User: The target is a STAS domain-containing protein.

Target sequence: MQEQGTRVKVEEVSCGSGDPITVLRFSGDITSASQTAVLGNYQGLGTTTRKILLDFSKVEYLNSSGIALVIQMMIAASKQGQVIQTFGLTPHFQKVFTMVGITKYTKLHPDEKSACAAFG

Starting nanobody: EVQLLESGGGLVQPGGSLRLSCAASGFDFSSDVLSWVRQAPGKGPEWVSGILLGVNYTYYARSVEGRFTISRDNSKNTLYLQMNSLRAEDTAVYYCAKIDFEFSPKGHSFSHHRGQGTLVTVSS

A model of the two together, with the target as the first chain:
Amino acid sequence: MQEQGTRVKVEEVSCGSGDPITVLRFSGDITSASQTAVLGNYQGLGTTTRKILLDFSKVEYLNSSGIALVIQMMIAASKQGQVIQTFGLTPHFQKVFTMVGITKYTKLHPDEKSACAAFG
Amino acid sequence: EVQLLESGGGLVQPGGSLRLSCAASGFDFSSDVLSWVRQAPGKGPEWVSGILLGVNYTYYARSVEGRFTISRDNSKNTLYLQMNSLRAEDTAVYYCAKIDFEFSPKGHSFSHHRGQGTLVTVSS
């Protein structure tokens, strides 16, 4: 069941040769209220998904409570052996992601092309 | 006002143990992320461990996983880092850190809170 008003778009893209790559495109707000949108869409990806792109380029609002949901997603992906590449963060968001330890689980890329190339 | 005060550092031999403490005040312990960050001489800061206070979930840098344990005591508003099997590369100033931020089109705030740090020296 899709969450009403969700700001997560799930797509598949090709990053060159090989399997399709799942992209989660975030937009709007990421707060403690975003649990279903963030974790629910991640959990719906199924067990065959191995490579994930996270697109934060259209996120308008993010607070410290919302980033806890992103951390929970990252930890779950790590436990499942999924590989995550991330892009679209402003310099301030990149600093925050680094300071809270998200970079243990993912690399931060300047754009989709760079993030996509990291799978290849 | 967020205040964080680290203690418990010292000189220890390789293979030894230390427990760091972080006395915290000025924020709600129920919903935030707290972290330990370290900075070795001549190097940039390195994230070590974090805890999601609302769900009491812990996570670690690969370099310390299995050796370090983050925990808390809510009655004392204190965060701990138990460090076992210490190695020379663990030598650093250790900081307890909290980041408060809100970014929106209508306004934003950002602050980075940490204490003065506590020095851990592991001599080989």

Expert: Every verdict on binding here comes from a predicted interface, so structures and outcomes alike are computed rather than measured.

User: Numbering each chain sequentially, what do the binder mutations S31D and F103V do?

Expert: Ser31 in CDR1 has no steady contact. Phe103 in CDR3 forms a backbone hydrogen bond with target Leu62 and rests against target His92 and Phe93. The predicted effect is neutral, so the starting design remains the current lead. Asp31 hydrogen-bonds to target Ser65, and Val103 keeps the old contacts while adding target Val96. Binder Trp47 loses packing, which may offset those gains.

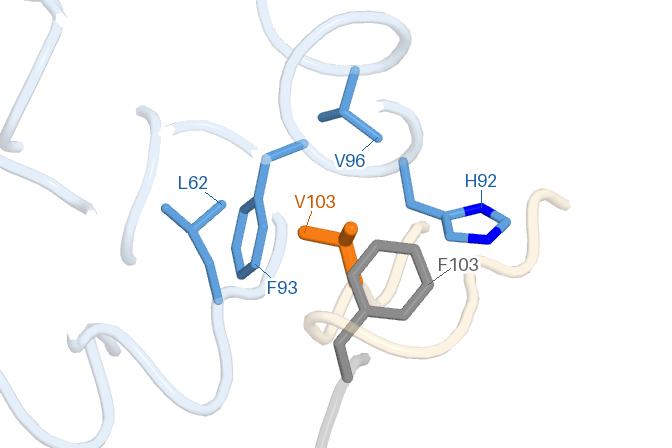
F103V is shown with the old side chain gray, the new one orange, and target Leu62, His92, Phe93 and Val96 blue. These views use one predicted model apiece and draw its polar contacts as dashes; the text follows the consensus of the predictions, so the two can differ.

User: What about D32Y, L52F, F101I and S109I?

Expert: Asp32 grazes target Ser64, and Ser109 has no steady partner. Leu52 in CDR2 lies against target Ala68, Ile71 and Gln72, while Phe101 in CDR3 covers target Leu62 to Ser64, Ile67 and Val96. The set is predicted to be harmless but no better, and is not kept. The binder shifts: Phe52 takes over packing against target Ser64 and Ile67, and Ile101 makes only backbone bonds, apparently an even trade.

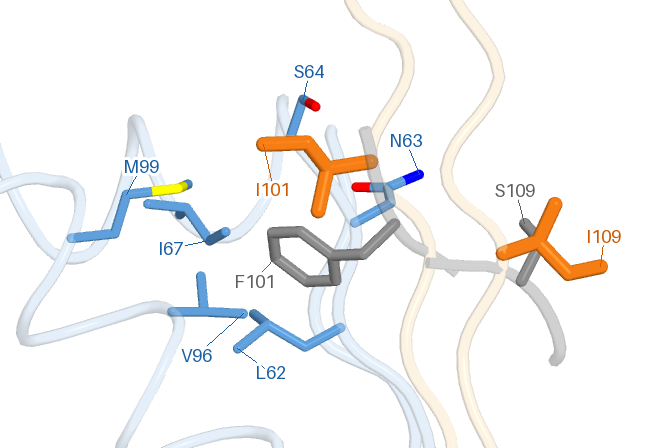
F101I and S109I appear with target Leu62, Asn63, Ser64, Ile67, Val96 and Met99.

User: How do F101E and F103W fare?

Expert: Both phenylalanines pack against the target and pair with its backbone, Phe101 at target Ser64 and Phe103 at target Leu62. This step comes out far ahead in the prediction and becomes the current lead. Glu101 touches target Asn63, and Trp103 only brushes target Tyr61. Binder Val55, Tyr57 and Ile99 gain packing against target Gln72, Lys79 and Val100, respectively. The binder may sit better overall, but the local contacts do not explain so large a gain.

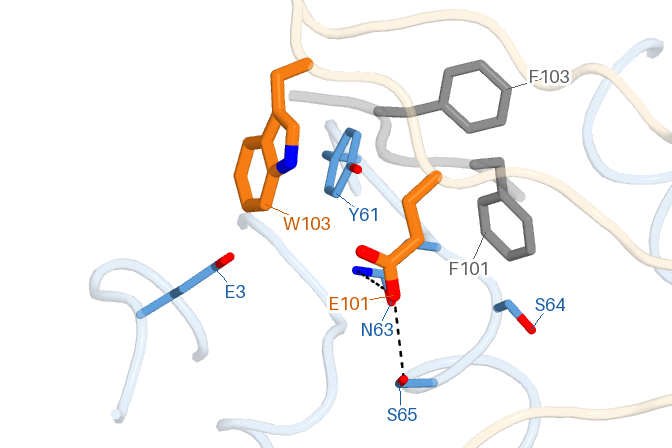
F103W and F101E are shown near target Tyr61, Asn63, Ser64 and Ser65, with the old binder laid onto the new pose.

User: What happens with G107I and F110K?

Expert: Both sit in CDR3, where Gly107 has no steady contact and Phe110 leans on target Phe93 and Val96. The predicted effect is positive, and both mutations carry forward. Ile107 finds no partner and Lys110 only skims target His92, but binder Val37 now meets target Met99 and binder Ile99 reaches target Ile67. The benefit may be indirect, through this nonpolar packing.

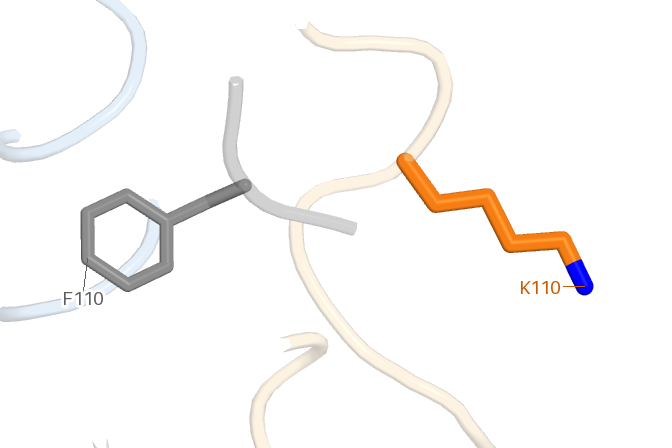
F110K is shown with the old binder laid onto the new pose.

User: And W103V, K106S, I107E and H108L?

Expert: Trp103 lightly touches target Tyr61, and the other three CDR3 residues hold no steady contact. The combination is predicted to be helpful and becomes the current lead. Val103 restores the backbone bond with target Leu62 and packs against it and target Phe93. The backbones of binder Ser106 and Ser109 bond to target His92, which Glu107 grazes, while Leu108 stays free. Valine plausibly lets the loop lie closer than tryptophan does, though no mutation is isolated.

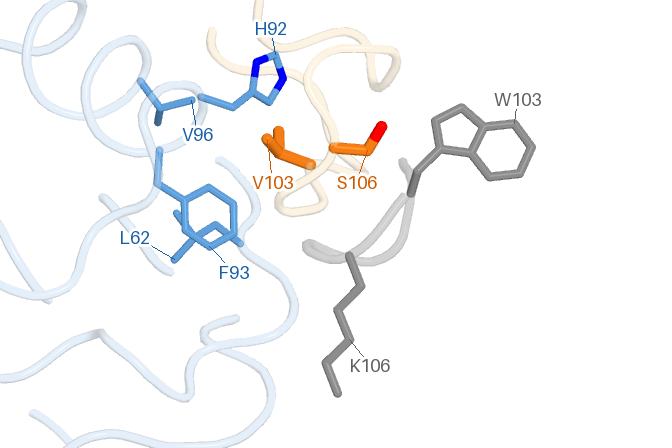
W103V and K106S appear beside target Leu62, His92, Phe93 and Val96, with the old binder laid onto the new pose.

User: What do V33L and Y59V do?

Expert: Val33 in CDR1 sits just within reach of target Ser64, Ile67, Ala68, Ile71 and Val100. Tyr59 in CDR2 contacts target Ile71, Gly101 and Tyr105 and hydrogen-bonds to the backbone of target Val100. The predicted effect is strongly negative, so the current lead stays. No reliable binding arrangement emerges. Valine lacks tyrosine's reach and hydroxyl, and leucine may crowd the target's helices; either could be responsible.

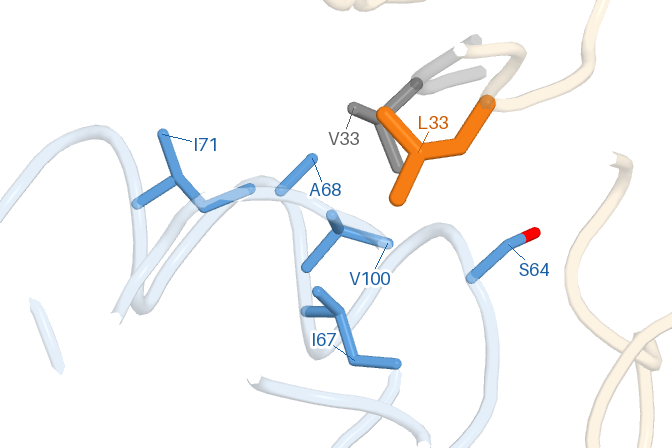
V33L is shown with target Ser64, Ile67, Ala68, Ile71 and Val100.

User: How about S31N, V55Y, P105W and S111V?

Expert: Ser31 brushes target Ser65, and Val55 in CDR2 meets target Gln72. In CDR3, Pro105 nestles against target Glu60, Thr90 and Phe93, and Ser111 against target His92. This variant comes out far behind the current lead in the prediction. Tyr55 keeps its partner, Trp105 loses target Glu60, and Val111 moves to target Lys95 and Val96. The backbone bonds from binder Val103 and Ser106 disappear, suggesting that CDR3 is pushed out of place.

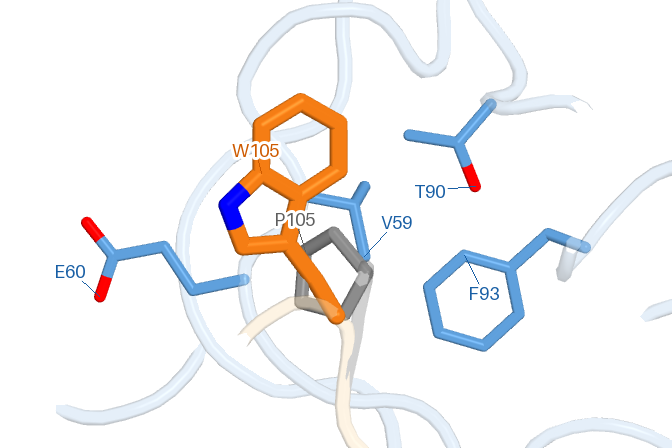
P105W appears with target Val59, Glu60, Thr90 and Phe93.

User: What follows from V55H, I99V, V103M and H112E?

Expert: Val55 touches target Gln72. In CDR3, Ile99 packs against target Ser64, Val96 and Val100, Val103 against target Leu62 and Phe93, and His112 against target Met99. The step is predicted to be very harmful. His55 gains a hydrogen bond to target Gln72 and Glu112 a salt bridge to target Lys95. However, Val99 retains only target Val96, Met103 lacks the backbone bond, and the bonds to target His92 vanish. The new polar contacts seem unable to repay those losses.

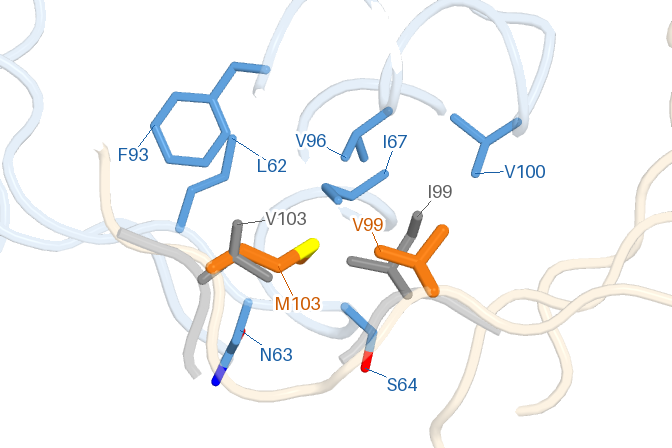
V103M and I99V are shown among target Leu62, Ser64, Phe93, Val96 and Val100.

User: What about D100Q, E101F, S109I and S111I, all in CDR3?

Expert: Asp100 skims target Leu62 to Ser64, Glu101 bonds through its backbone to target Tyr61, and both serines contact target His92. The prediction puts this variant far behind. The binder shifts, with Phe101 against target Ile67, Met99 and Val100 and neither isoleucine holding a contact. The added hydrophobic residues may draw the loop into a less favorable position.

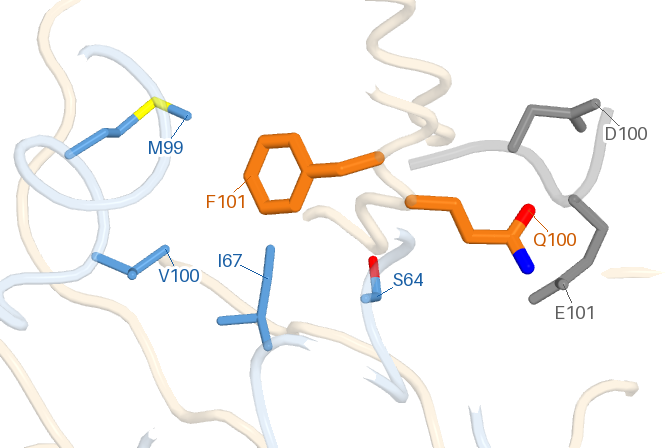
E101F and D100Q appear with target Ser64, Ile67, Met99 and Val100, the old binder laid onto the new pose.

User: And S35K with S104I?

Expert: Ser35 in CDR1 hydrogen-bonds to the backbone of target Met99, while Ser104 in CDR3 lightly touches target Glu60, His92 and Phe93. The pair is predicted to be severely harmful, and the binder cannot be placed with confidence. A long, charged lysine probably fits poorly where serine approaches the target's backbone, though Ile104 may contribute.

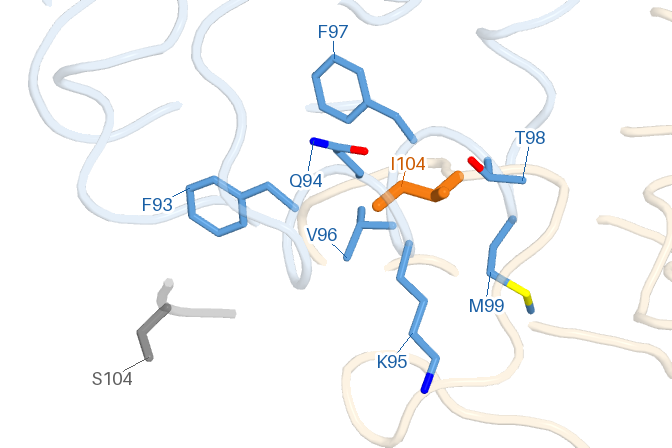
S104I is shown with target residues Phe93 through Met99, the variant laid onto the earlier design's pose.

User: How do D32A, D100G, E107Y and S111Y compare with the current lead?

Expert: Asp32 in CDR1 hydrogen-bonds to target Ser64, which Asp100 grazes. Glu107 brushes target His92, and Ser111 packs against it. They come out behind in the prediction and are dropped. Tyr111 spreads over target His92, Lys95 and Val96, but Ala32 makes no contact and binder Ser106 loses its bond to target His92. The lost hydrogen bonds may outweigh the extra packing.

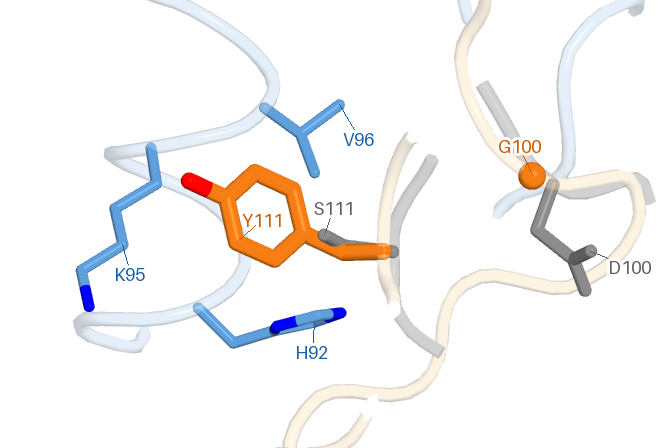
S111Y and D100G appear with target His92, Lys95 and Val96.

User: What do L52N, Y57T, P105Y and S111W do?

Expert: In CDR2, Leu52 covers target Ala68, Ile71 and Gln72, and Tyr57 continues along that helix to target Ile75 and Lys79. Pro105 meets target Glu60, Thr90 and Phe93, and Ser111 target His92. The predicted effect is sharply negative, with no trustworthy complex to inspect. Polar replacements could weaken packing along the helix, while large rings could crowd CDR3.

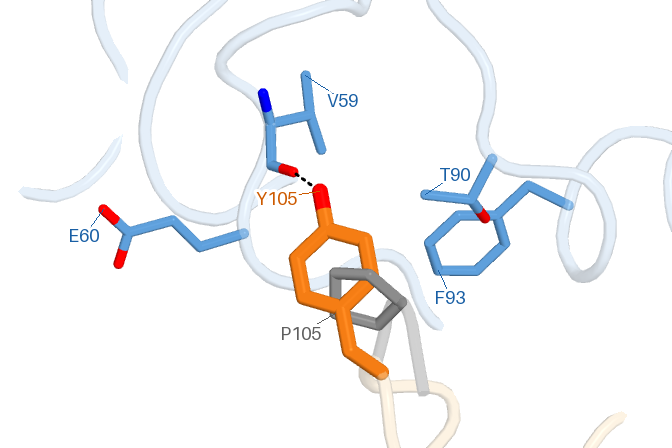
P105Y is shown beside target Val59, Glu60, Thr90 and Phe93.

User: What happens with S35D, I99L, S109K and S111G?

Expert: Ser35 bonds to the backbone of target Met99, binder Ile99 rests on target Ser64, Val96 and Val100, and the other serines engage target His92. This step falls far behind in the prediction, and its binding geometry is uncertain. One possible cause is the charge of Asp35 beside a nonpolar patch, but the CDR3 mutations cannot be separated from it.

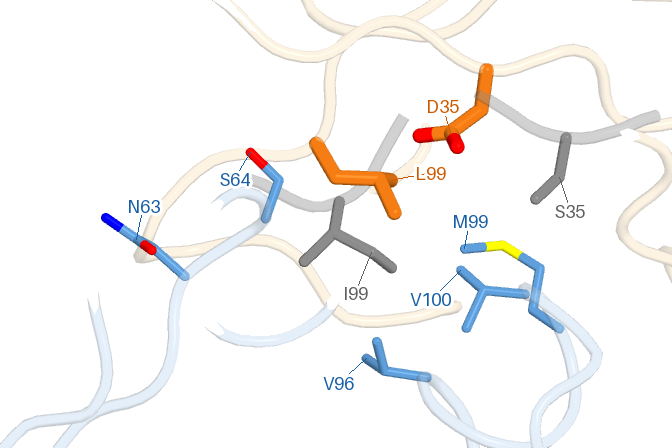
I99L and S35D appear with target Asn63, Ser64, Val96, Met99 and Val100.

User: How about D32S, Y59V, S104I and P105S?

Expert: Asp32 bonds to target Ser64, and Tyr59 to the backbone of target Val100. Ser104 grazes target Glu60 and Phe93, which Pro105 contacts more fully. Together the mutations are predicted to be very harmful, leaving no dependable pose. Y59V and S104I each recur from an earlier losing step, which casts suspicion on both without isolating either. Removing proline may also loosen the loop.

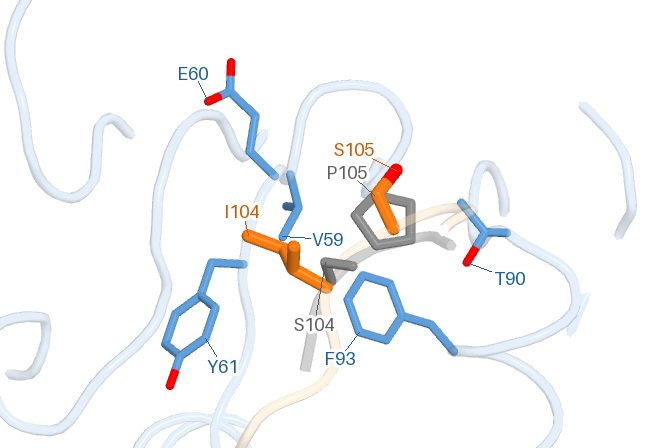
S104I and P105S are shown with target Val59, Glu60, Tyr61, Thr90 and Phe93.

User: And D32Y, Y57H, S104T and K110I?

Expert: Asp32 bonds to target Ser64, Tyr57 lies against target Ile75 and Lys79, and Ser104 and Lys110 both skim target His92. The predicted effect is strongly negative. Ile110 packs against target His92, but Tyr32 touches target Ser64 without a hydrogen bond, His57 loses target Lys79, and Thr104 only brushes target Tyr61. Binder Ser106 loses its backbone bond too, so several small losses may add up.

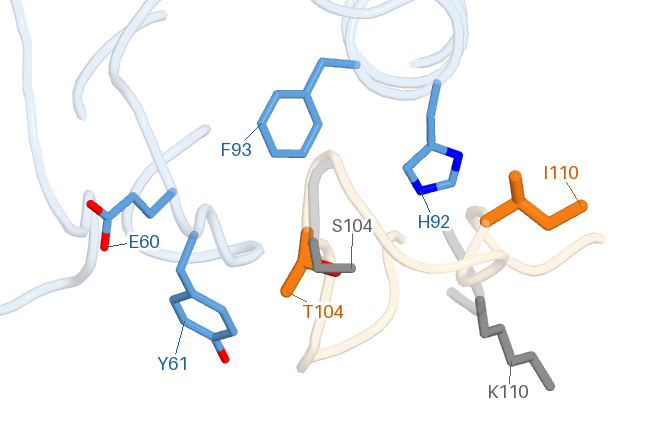
K110I and S104T appear with target Glu60, Tyr61, His92 and Phe93.

User: What about V33F and I99V?

Expert: Val33 lightly touches target Ser64, Ile67, Ala68, Ile71 and Val100, and Ile99 packs nearby against target Ser64, Val96 and Val100. Would that pair come alone or with other mutations?

User: Take V33W and I99V first, together with L52S and S111P.

Expert: Leu52 lies on target Ala68, Ile71 and Gln72, and Ser111 on target His92. This set comes out far behind in the prediction, without a credible placement. Tryptophan may overfill the space at binder position 33, while Ser52 and Val99 offer less nonpolar surface and Pro111 restricts the backbone.

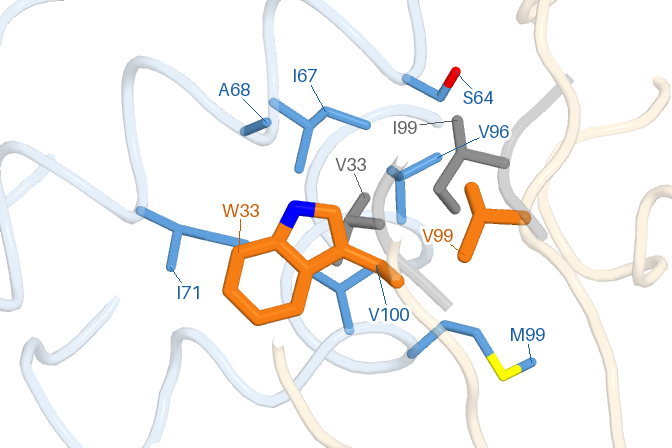
I99V and V33W are shown among target Ser64, Ile67, Ala68, Ile71, Val96 and Val100.

User: And V33F with I99V alone?

Expert: Val33 and Ile99 share target Ser64 and Val100 as neighbors. The pair is predicted to be highly harmful, again with no reliable pose. Leucine, tryptophan and phenylalanine at binder position 33 all accompany large losses, which suggests limited room. Yet none is tried alone, and every variant replacing Ile99 also loses heavily.

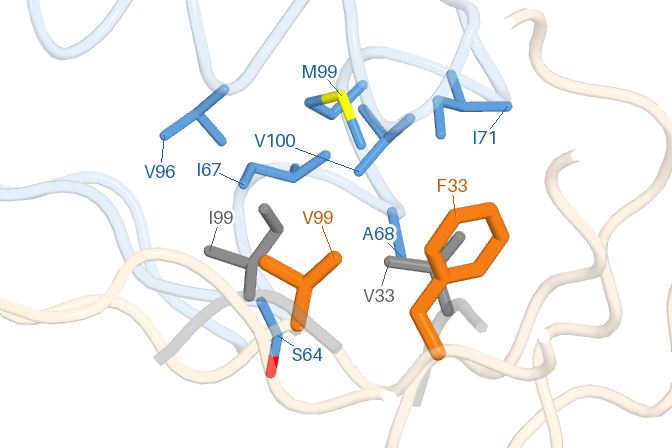
I99V and V33F appear with target Ser64, Ile67, Ala68, Ile71, Val96 and Val100.

User: Which design is best overall?

Expert: The current lead from the fifth step, which comes out far ahead of the start in the prediction and has a confidently modelled interface. It carries F101E, F103V, K106S, G107E, H108L and F110K, all in CDR3.

Its sequence: EVQLLESGGGLVQPGGSLRLSCAASGFDFSSDVLSWVRQAPGKGPEWVSGILLGVNYTYYARSVEGRFTISRDNSKNTLYLQMNSLRAEDTAVYYCAKIDEEVSPSELSKSHHRGQGTLVTVSS

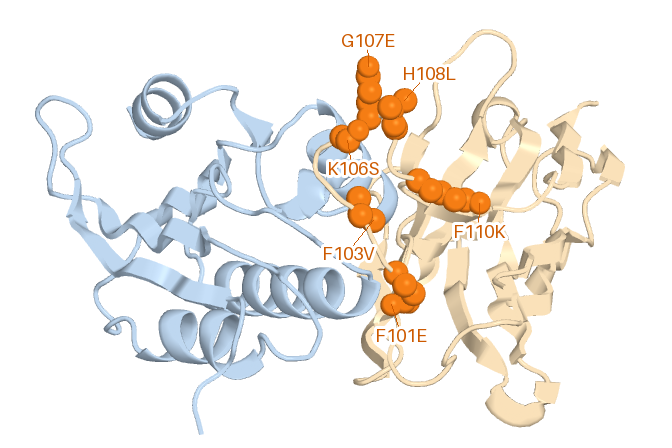
The final complex has the target pale blue, the binder pale orange, and side chains that differ from the start as orange spheres.

User: What does this target want from a binder?

Expert: The predictions favor nonpolar and aromatic side chains on the target's helices: binder Leu52, Val55, Tyr57 and Tyr59 along target Ala68 to Lys79, and binder Val37, Trp47 and Ile99 around target Met99 and Val100. Binder Asp32 and Ser35 add short hydrogen-bonding side chains, and binder Glu65 forms a salt bridge with target Lys104.

In CDR3 they favor compact residues and backbone bonds, with Val103 paired to target Leu62, Pro105 against target Phe93, and Ser106, Ser109 and Ser111 around target His92.

Because the mutations come in groups, advice on single positions remains an inference. The predictions disfavor bulk at binder position 33, charge at 35, smaller side chains at 57, 59 and 99, and extra packing that costs CDR3 its backbone hydrogen bonds.